# A helical minibinder for the active site of arsenate reductase

A cysteine on an exposed loop marks this site on arsenate reductase, the enzyme that converts arsenate to arsenite. Near it lies a cluster of arginines, and farther along the surface a short helical stretch presents a proline, an alanine and acidic side chains. The binder is a 66-residue minibinder that meets this surface with two helices.

Target sequence: MEIWLNPACSKCRSAVDLLNEAGAEYTVRRYLEQPPTAAELREVLSRLGLEPWDITRTQEPEAAELGIGGWERTDATRERWIEALAERPRLIQRPIITADDGTALVGRSEEAVREAVARSGRDDR

Starting binder: SRREILEEMLEIVQDMASYYYDEYREMGASFNAPEEQLTPEQRRARRMWQFLFALWFIIKALLAAL

Folding the sequences together gives this model.
Amino acid sequence: MEIWLNPACSKCRSAVDLLNEAGAEYTVRRYLEQPPTAAELREVLSRLGLEPWDITRTQEPEAAELGIGGWERTDATRERWIEALAERPRLIQRPIITADDGTALVGRSEEAVREAVARSGRDDR
Amino acid sequence: SRREILEEMLEIVQDMASYYYDEYREMGASFNAPEEQLTPEQRRARRMWQFLFALWFIIKALLAAL
């Protein structure tokens, strides 16, 4: 199990607390220090079952500077959104948890984090 | 250096803006909720976010002037 987190985010701390309480084994990626590539973003979006605009923090001042909230959300623009997230990783919604079964979830609720734990299985210890 | 200080401030302000936005939304308020519908805590969080949002752009302008 891998978690992409920003330590400054309260939802990331809450998710880690839940993982620790569950006795889950996981690795941490500080995605602001080790930004995901466009290829990694395409992979994680596929595992999430989401589009790049579904995981873009449009409220960030950096998003306003870019004007990304006004971009079209179509097949033709998908790669532009992905490139923007790769170049400006603070725009990526967090935390993102990739479970051992290969699914990913946005871990901003207790339910989502517990789902990631369930999908990781205890036999993978 | 002056540039390094401003860049560090920009990161801190950005993280703080994100924090207060998440705090505001976690309390169940919509982005455009009228002020009279907000609790004092919701108002404070949104005002802090708006202030930090504006401060981010001020710091960006200072950086551009170097």

Every structure and binding outcome described here is computed, and none has been measured.

In the starting model, binder helix 1 makes mostly polar contacts. Its D22 forms salt bridges with the target's R57, R94 and R108, near the cysteine, C9. Binder D15 pairs with target R90, E26 pairs with target K11, and Q14 and S18 hydrogen-bond to target E62 and E60 respectively. Binder Y21 rests against target Q59. Helix 2 lays F53, W56 and F57 across the target's P61, E62, A64 and E65, and its K60 forms a salt bridge with E65.

Each design below is made from the best design so far and compared with it. Swaps always refer to binder residues.

## Helix 1 and the rim of the site

Design 1 makes Y21→F + E26→L, both on helix 1, and its predicted affinity is much lower. F21 still lies against the target's Q59, though without the tyrosine hydroxyl. L26 still touches target K11, but a neutral side chain cannot keep the salt bridge that the glutamate made. That lost charge pair is the most visible explanation, although the two swaps cannot be judged separately.

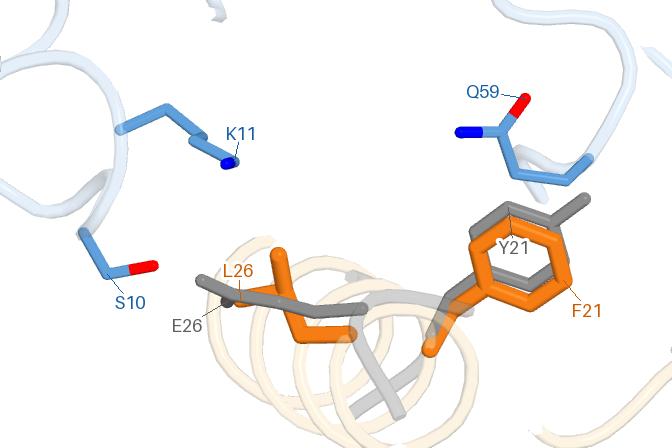
Y21→F + E26→L beside target S10, K11 and Q59, with old side chains in gray, new ones in orange and target residues in blue. Throughout, dashed lines are the polar contacts of just the one model drawn; some don't hold up in repeat predictions, and the text doesn't count them.

Design 2 pairs Q14→Y on helix 1 with F53→N on helix 2. Predicted affinity is far lower, and the model cannot place the binder with confidence. Q14 had hydrogen-bonded to target E62 and leaned on R90, while F53 had covered target P61 and A64. One swap adds a bulky ring between charged residues and the other removes a ring from a nonpolar patch, so either could be disruptive.

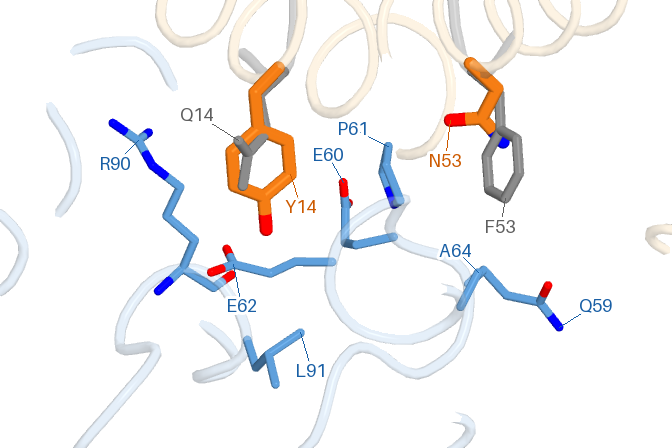
Q14→Y + F53→N, with target residues including P61, E62, A64 and R90.

With Q14→R alone, design 3 has a much lower predicted affinity and no reliable docked position. An arginine might seem a natural partner for the target's E62, but position 14 also lies against target R90. The longer, positively charged side chain probably crowds that arginine or repels it.

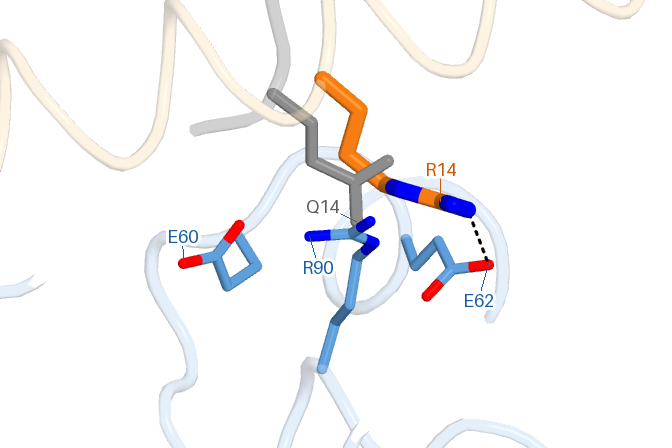
Q14→R near target E60, E62 and R90.

Design 4 combines D15→E on helix 1 with F31→P in a binder loop, and predicted affinity is higher. D15 had only its salt bridge to target R90. With one more methylene, E15 keeps that pairing, hydrogen-bonds to target N6 and rests against A8. Position 31 has no lasting contact with the target as either residue. The glutamate's extra reach is the likelier cause, though the proline could help by stiffening the loop. Both swaps are carried forward in the new best design so far.

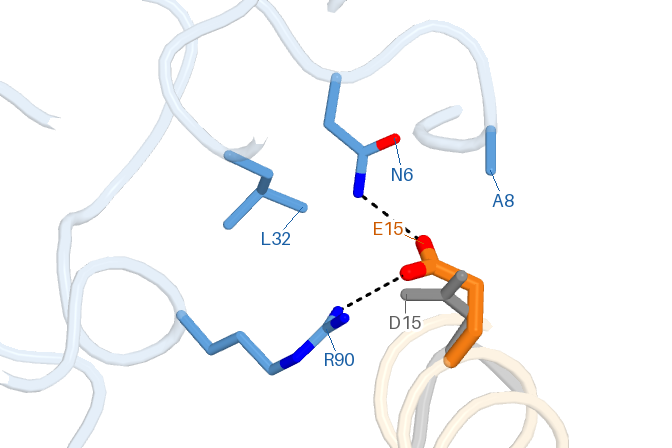
D15→E among target N6, A8, L32 and R90.

## Helix 2 and the proline patch

Design 5 swaps F57→L on helix 2, which gives a lower predicted affinity. The phenylalanine had spanned the target's P61, A64 and E65, whereas the leucine makes no sustained contact. The hydrogen bond from binder Q14 to target E62 also disappears. Leucine is hydrophobic and comfortable in a helix, so the shortfall is probably one of reach and shape.

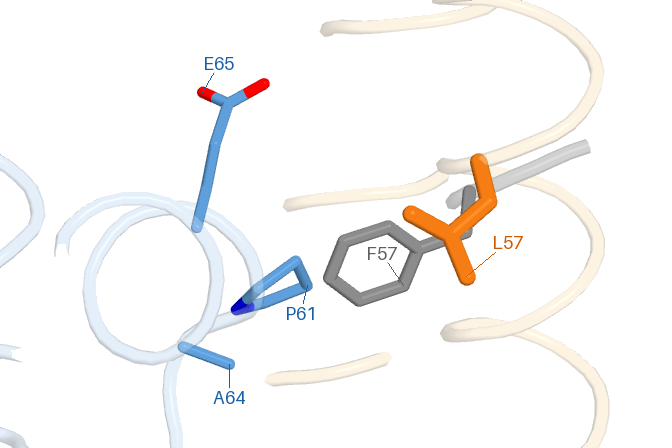
F57→L opposite target P61, A64 and E65.

For design 6, E15→G + F57→I, predicted affinity is far lower. On helix 1, glycine gives up the contacts with target N6 and A8 and only grazes R90, with no charge to pair with it. On helix 2, isoleucine fails to hold the P61 patch, and the Q14 bond to target E62 is again missing. Both helices lose contacts at once, and glycine also tends to destabilize a helix, so the drop cannot be assigned to one swap.

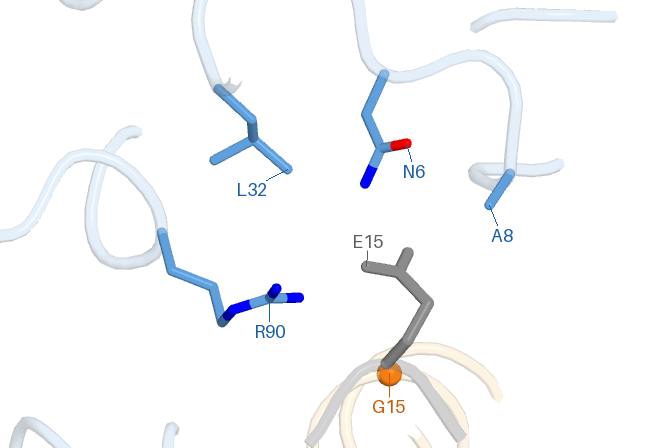
E15→G with target N6, A8, L32 and R90.

Design 7 changes two helix 2 residues, F53→Y + F57→R. It comes out with much lower predicted affinity and no dependable binding arrangement. Both phenylalanines had presented nonpolar rings to target P61 and A64. A hydroxyl and a charged group may be costly to bury there, even with target E65 nearby as a possible partner for the arginine. Whether tyrosine alone would be tolerated remains open.

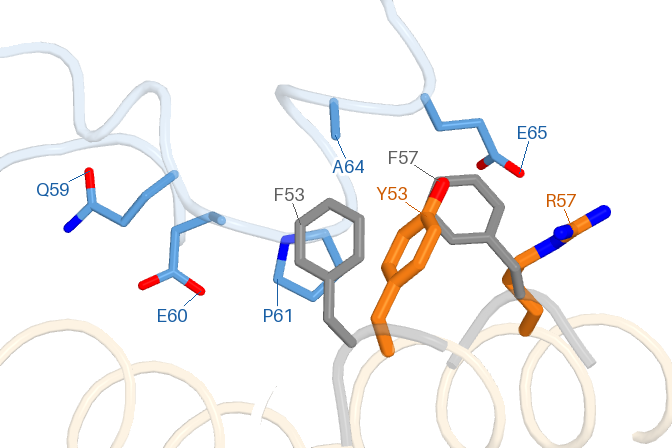
F53→Y + F57→R facing target P61, A64 and E65.

Design 8 takes F53→N by itself, and predicted affinity is lower. The asparagine still touches target P61 but no longer reaches A64, and the neighboring binder F57 loses its own contact with P61. The ring at 53 therefore seems both to cover the patch and to help seat F57. This decline is milder than that of design 2, which hints that Q14→Y added to the damage there, although the two designs have different parents.

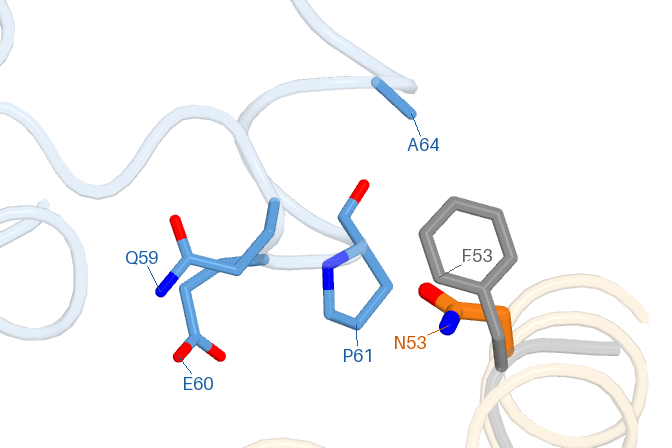
F53→N beside target Q59, E60, P61 and A64.

## The arginine cluster and its surroundings

In design 9, D22→Y on helix 1 joins K60→H on helix 2. Predicted affinity is far lower, and the binder's placement becomes uncertain. D22 had paired with the target's R57, R94 and R108, and K60 with target E65. Tyrosine is bulky and neutral, while histidine is shorter than lysine and mostly uncharged. Neither is a good chemical substitute, and their separate costs are unknown.

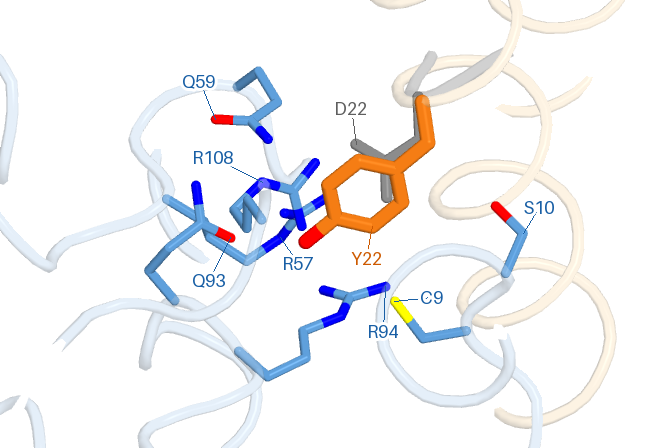
D22→Y, with the variant laid onto the earlier design's pose, near target C9, R57, R94 and R108.

Design 10 introduces D22→P + E23→D, neighbors on helix 1, and here predicted affinity is much lower, with no convincing model of the complex. Proline removes the carboxylate that faced the target's arginines, and its ring interrupts helical backbone hydrogen bonding. E23 had only brushed target S10, so the change at 22 is the more plausible cause. An aspartate one position along does not rescue the design.

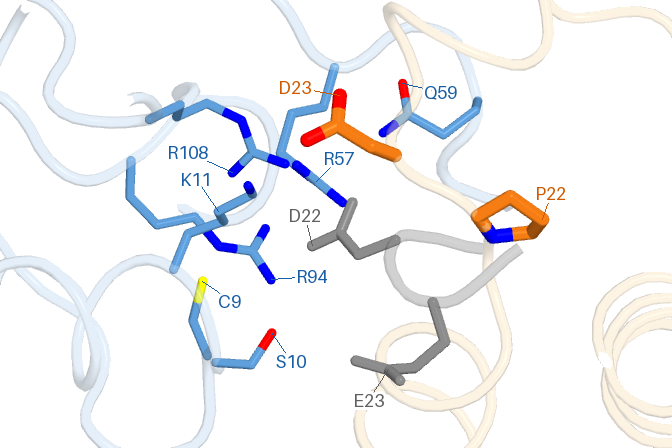
D22→P + E23→D, with the variant laid onto the earlier design's pose, near target S10, R57, R94 and R108.

Back on helix 2, design 11 makes F57→V and has a lower predicted affinity. Like leucine and isoleucine, valine cannot maintain contact with target P61, A64 or E65, and the bond between binder Q14 and target E62 goes too. The repeated pattern suggests that this position needs the span of a ring as well as a nonpolar surface.

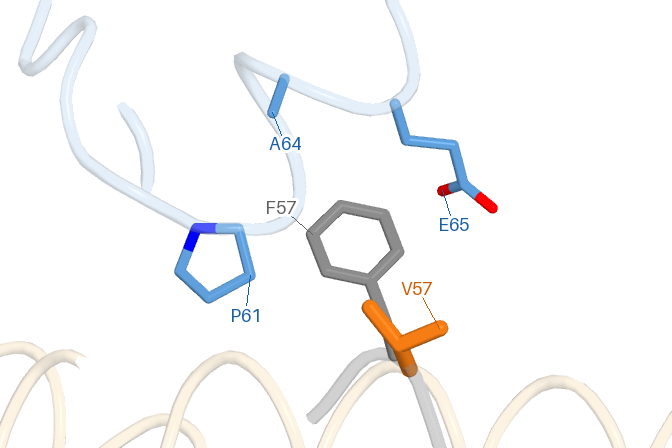
F57→V across from target P61, A64 and E65.

Design 12 carries Y21→H + D22→E on helix 1. Its predicted affinity is far lower. H21 stays against target Q59, with a smaller and more polar ring. E22 keeps salt bridges to target R57 and R108 but loses the one to R94. The same lengthening that gained contacts at position 15 costs one here, suggesting that the arginine cluster needs precise placement of the charge. The histidine may share responsibility.

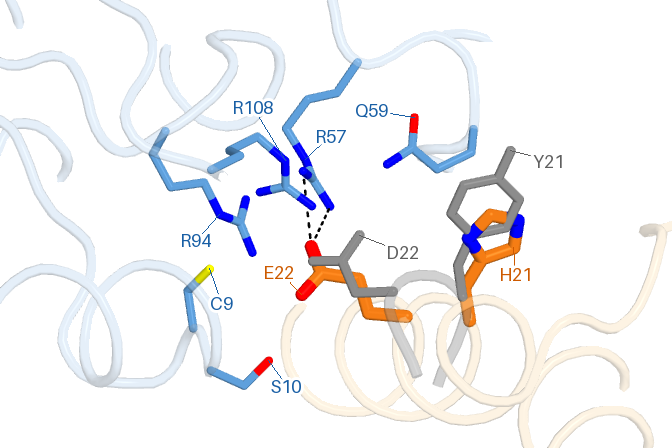
Y21→H + D22→E with target Q59, R57, R94 and R108.

## Around R90, Q59 and the flanks

Design 13 makes the helix 1 swap Q14→A, and predicted affinity is higher. Alanine stays in contact with target R90 but gives up the hydrogen bond to E62, so the contacts alone do not explain the gain. A small, helix-favoring residue may simply fit this spot better, which would agree with the results for arginine and tyrosine. It also suggests that the missing Q14 bond was not the main problem in the F57 variants. This becomes the best design so far, carrying A14, E15 and P31.

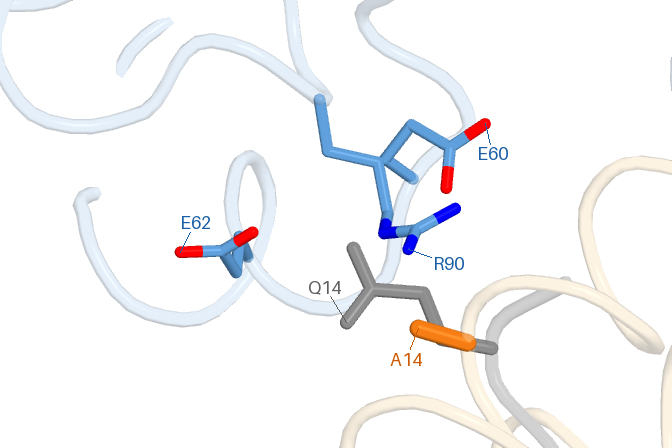
Q14→A next to target E60, E62 and R90.

With Y19→M on helix 1, design 14 leaves predicted affinity essentially unchanged. Both side chains only skim the target's A8, so the ring appears to contribute little at this edge of the interface. Y19 is retained.

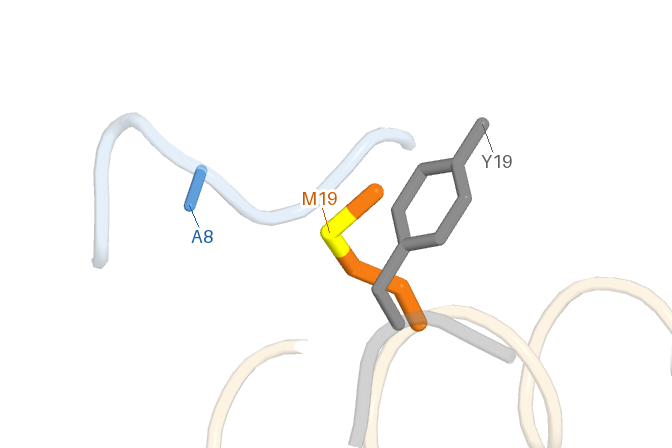
Y19→M near target A8.

Design 15 joins Y21→D on helix 1 to F53→K on helix 2, for a much lower predicted affinity. D21 still touches target Q59, but with a short, charged side chain in place of a ring. K53 keeps contact with target P61 and loses A64, and binder F57 comes away from P61. Elsewhere, binder A17 now meets P61, and binder W49 settles against target Q59 and hydrogen-bonds to its backbone. These new contacts evidently do not offset the losses.

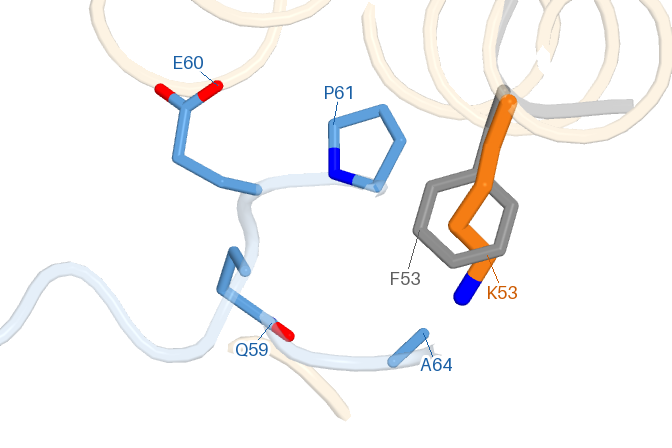
F53→K in design 15, with target Q59, E60, P61 and A64.

Design 16 combines R25→E on helix 1 with F53→K, and predicted affinity is about the same as in the best design so far. R25 had no regular partner on the target, whereas E25 forms a salt bridge with R108. The lysine brings the same rearrangement as in design 15: contact with target A64 is lost, F57 leaves P61, and binder A17 and W49 move in. The new salt bridge may offset a cost at 53, or the rearrangement may make lysine tolerable. The comparison casts suspicion on Y21→D in design 15 without isolating it. Neither swap is kept.

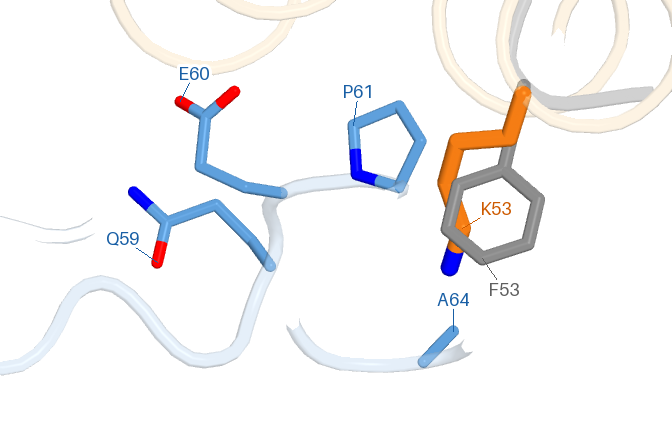
F53→K in design 16, with target Q59, E60, P61 and A64.

Design 17 swaps L62→Q on helix 2, with no appreciable change in predicted affinity. Neither side chain engages the target in a lasting way, which probably explains why a polar residue is tolerated. The binder keeps L62.

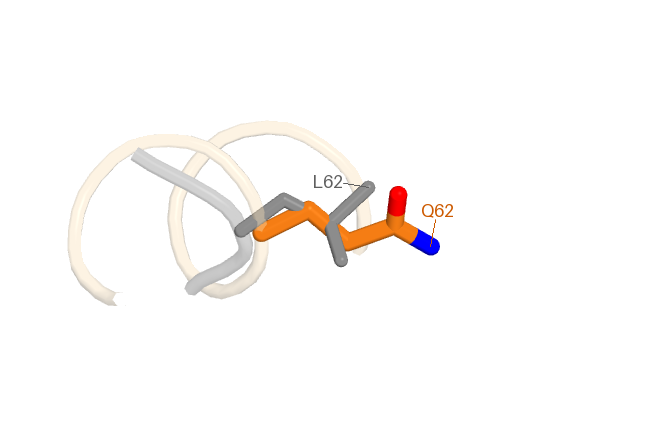
L62→Q, with no target residue close enough to be drawn.

## The interface as a whole

The best design overall is design 13, which differs from the start by Q14→A + D15→E + F31→P. Its predicted affinity is far higher than the starting binder's, and its interface is modelled with confidence. In that model, binder E11 joins E15 in pairing with target R90.

Final binder: SRREILEEMLEIVAEMASYYYDEYREMGASPNAPEEQLTPEQRRARRMWQFLFALWFIIKALLAAL

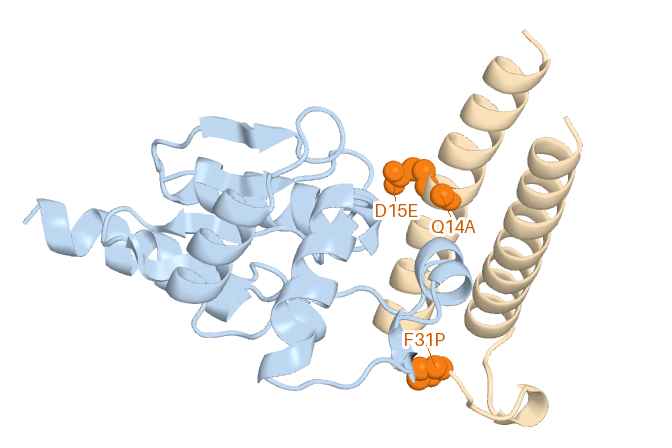
The whole final complex, with the target in pale blue, the binder in pale orange and the side chains that differ from the start as orange spheres.

## What this target wants

The predictions favor an acidic face on binder helix 1. Aspartate at 22 meets the target's R57, R94 and R108, and every design that replaces it fares much worse, though always with a second swap present. Glutamate at 15 reaches target N6, A8 and R90, and glutamate at 26 pairs with K11. Position 14 does best as a small alanine. Tyrosine is the safest choice at 21, since phenylalanine, histidine and aspartate appear only in designs with much lower predicted affinity, again in pairs of swaps.

On helix 2, the predictions favor aromatic cover over the target's P61 and A64. Binder F57 has the clearest support, as neither leucine nor valine can stand in for it. F53 is preferred to asparagine, and lysine there breaks even only in the company of E25. W56, K60 and helix 1's S18 complete the interface but are not tested individually, while positions 19 and 62 each tolerate the swap tried.

The changes to avoid, on this computed evidence, are a large or positive side chain at 14, a shorter aliphatic one at 57, and removal or displacement of the acids that face the target's arginines and K11.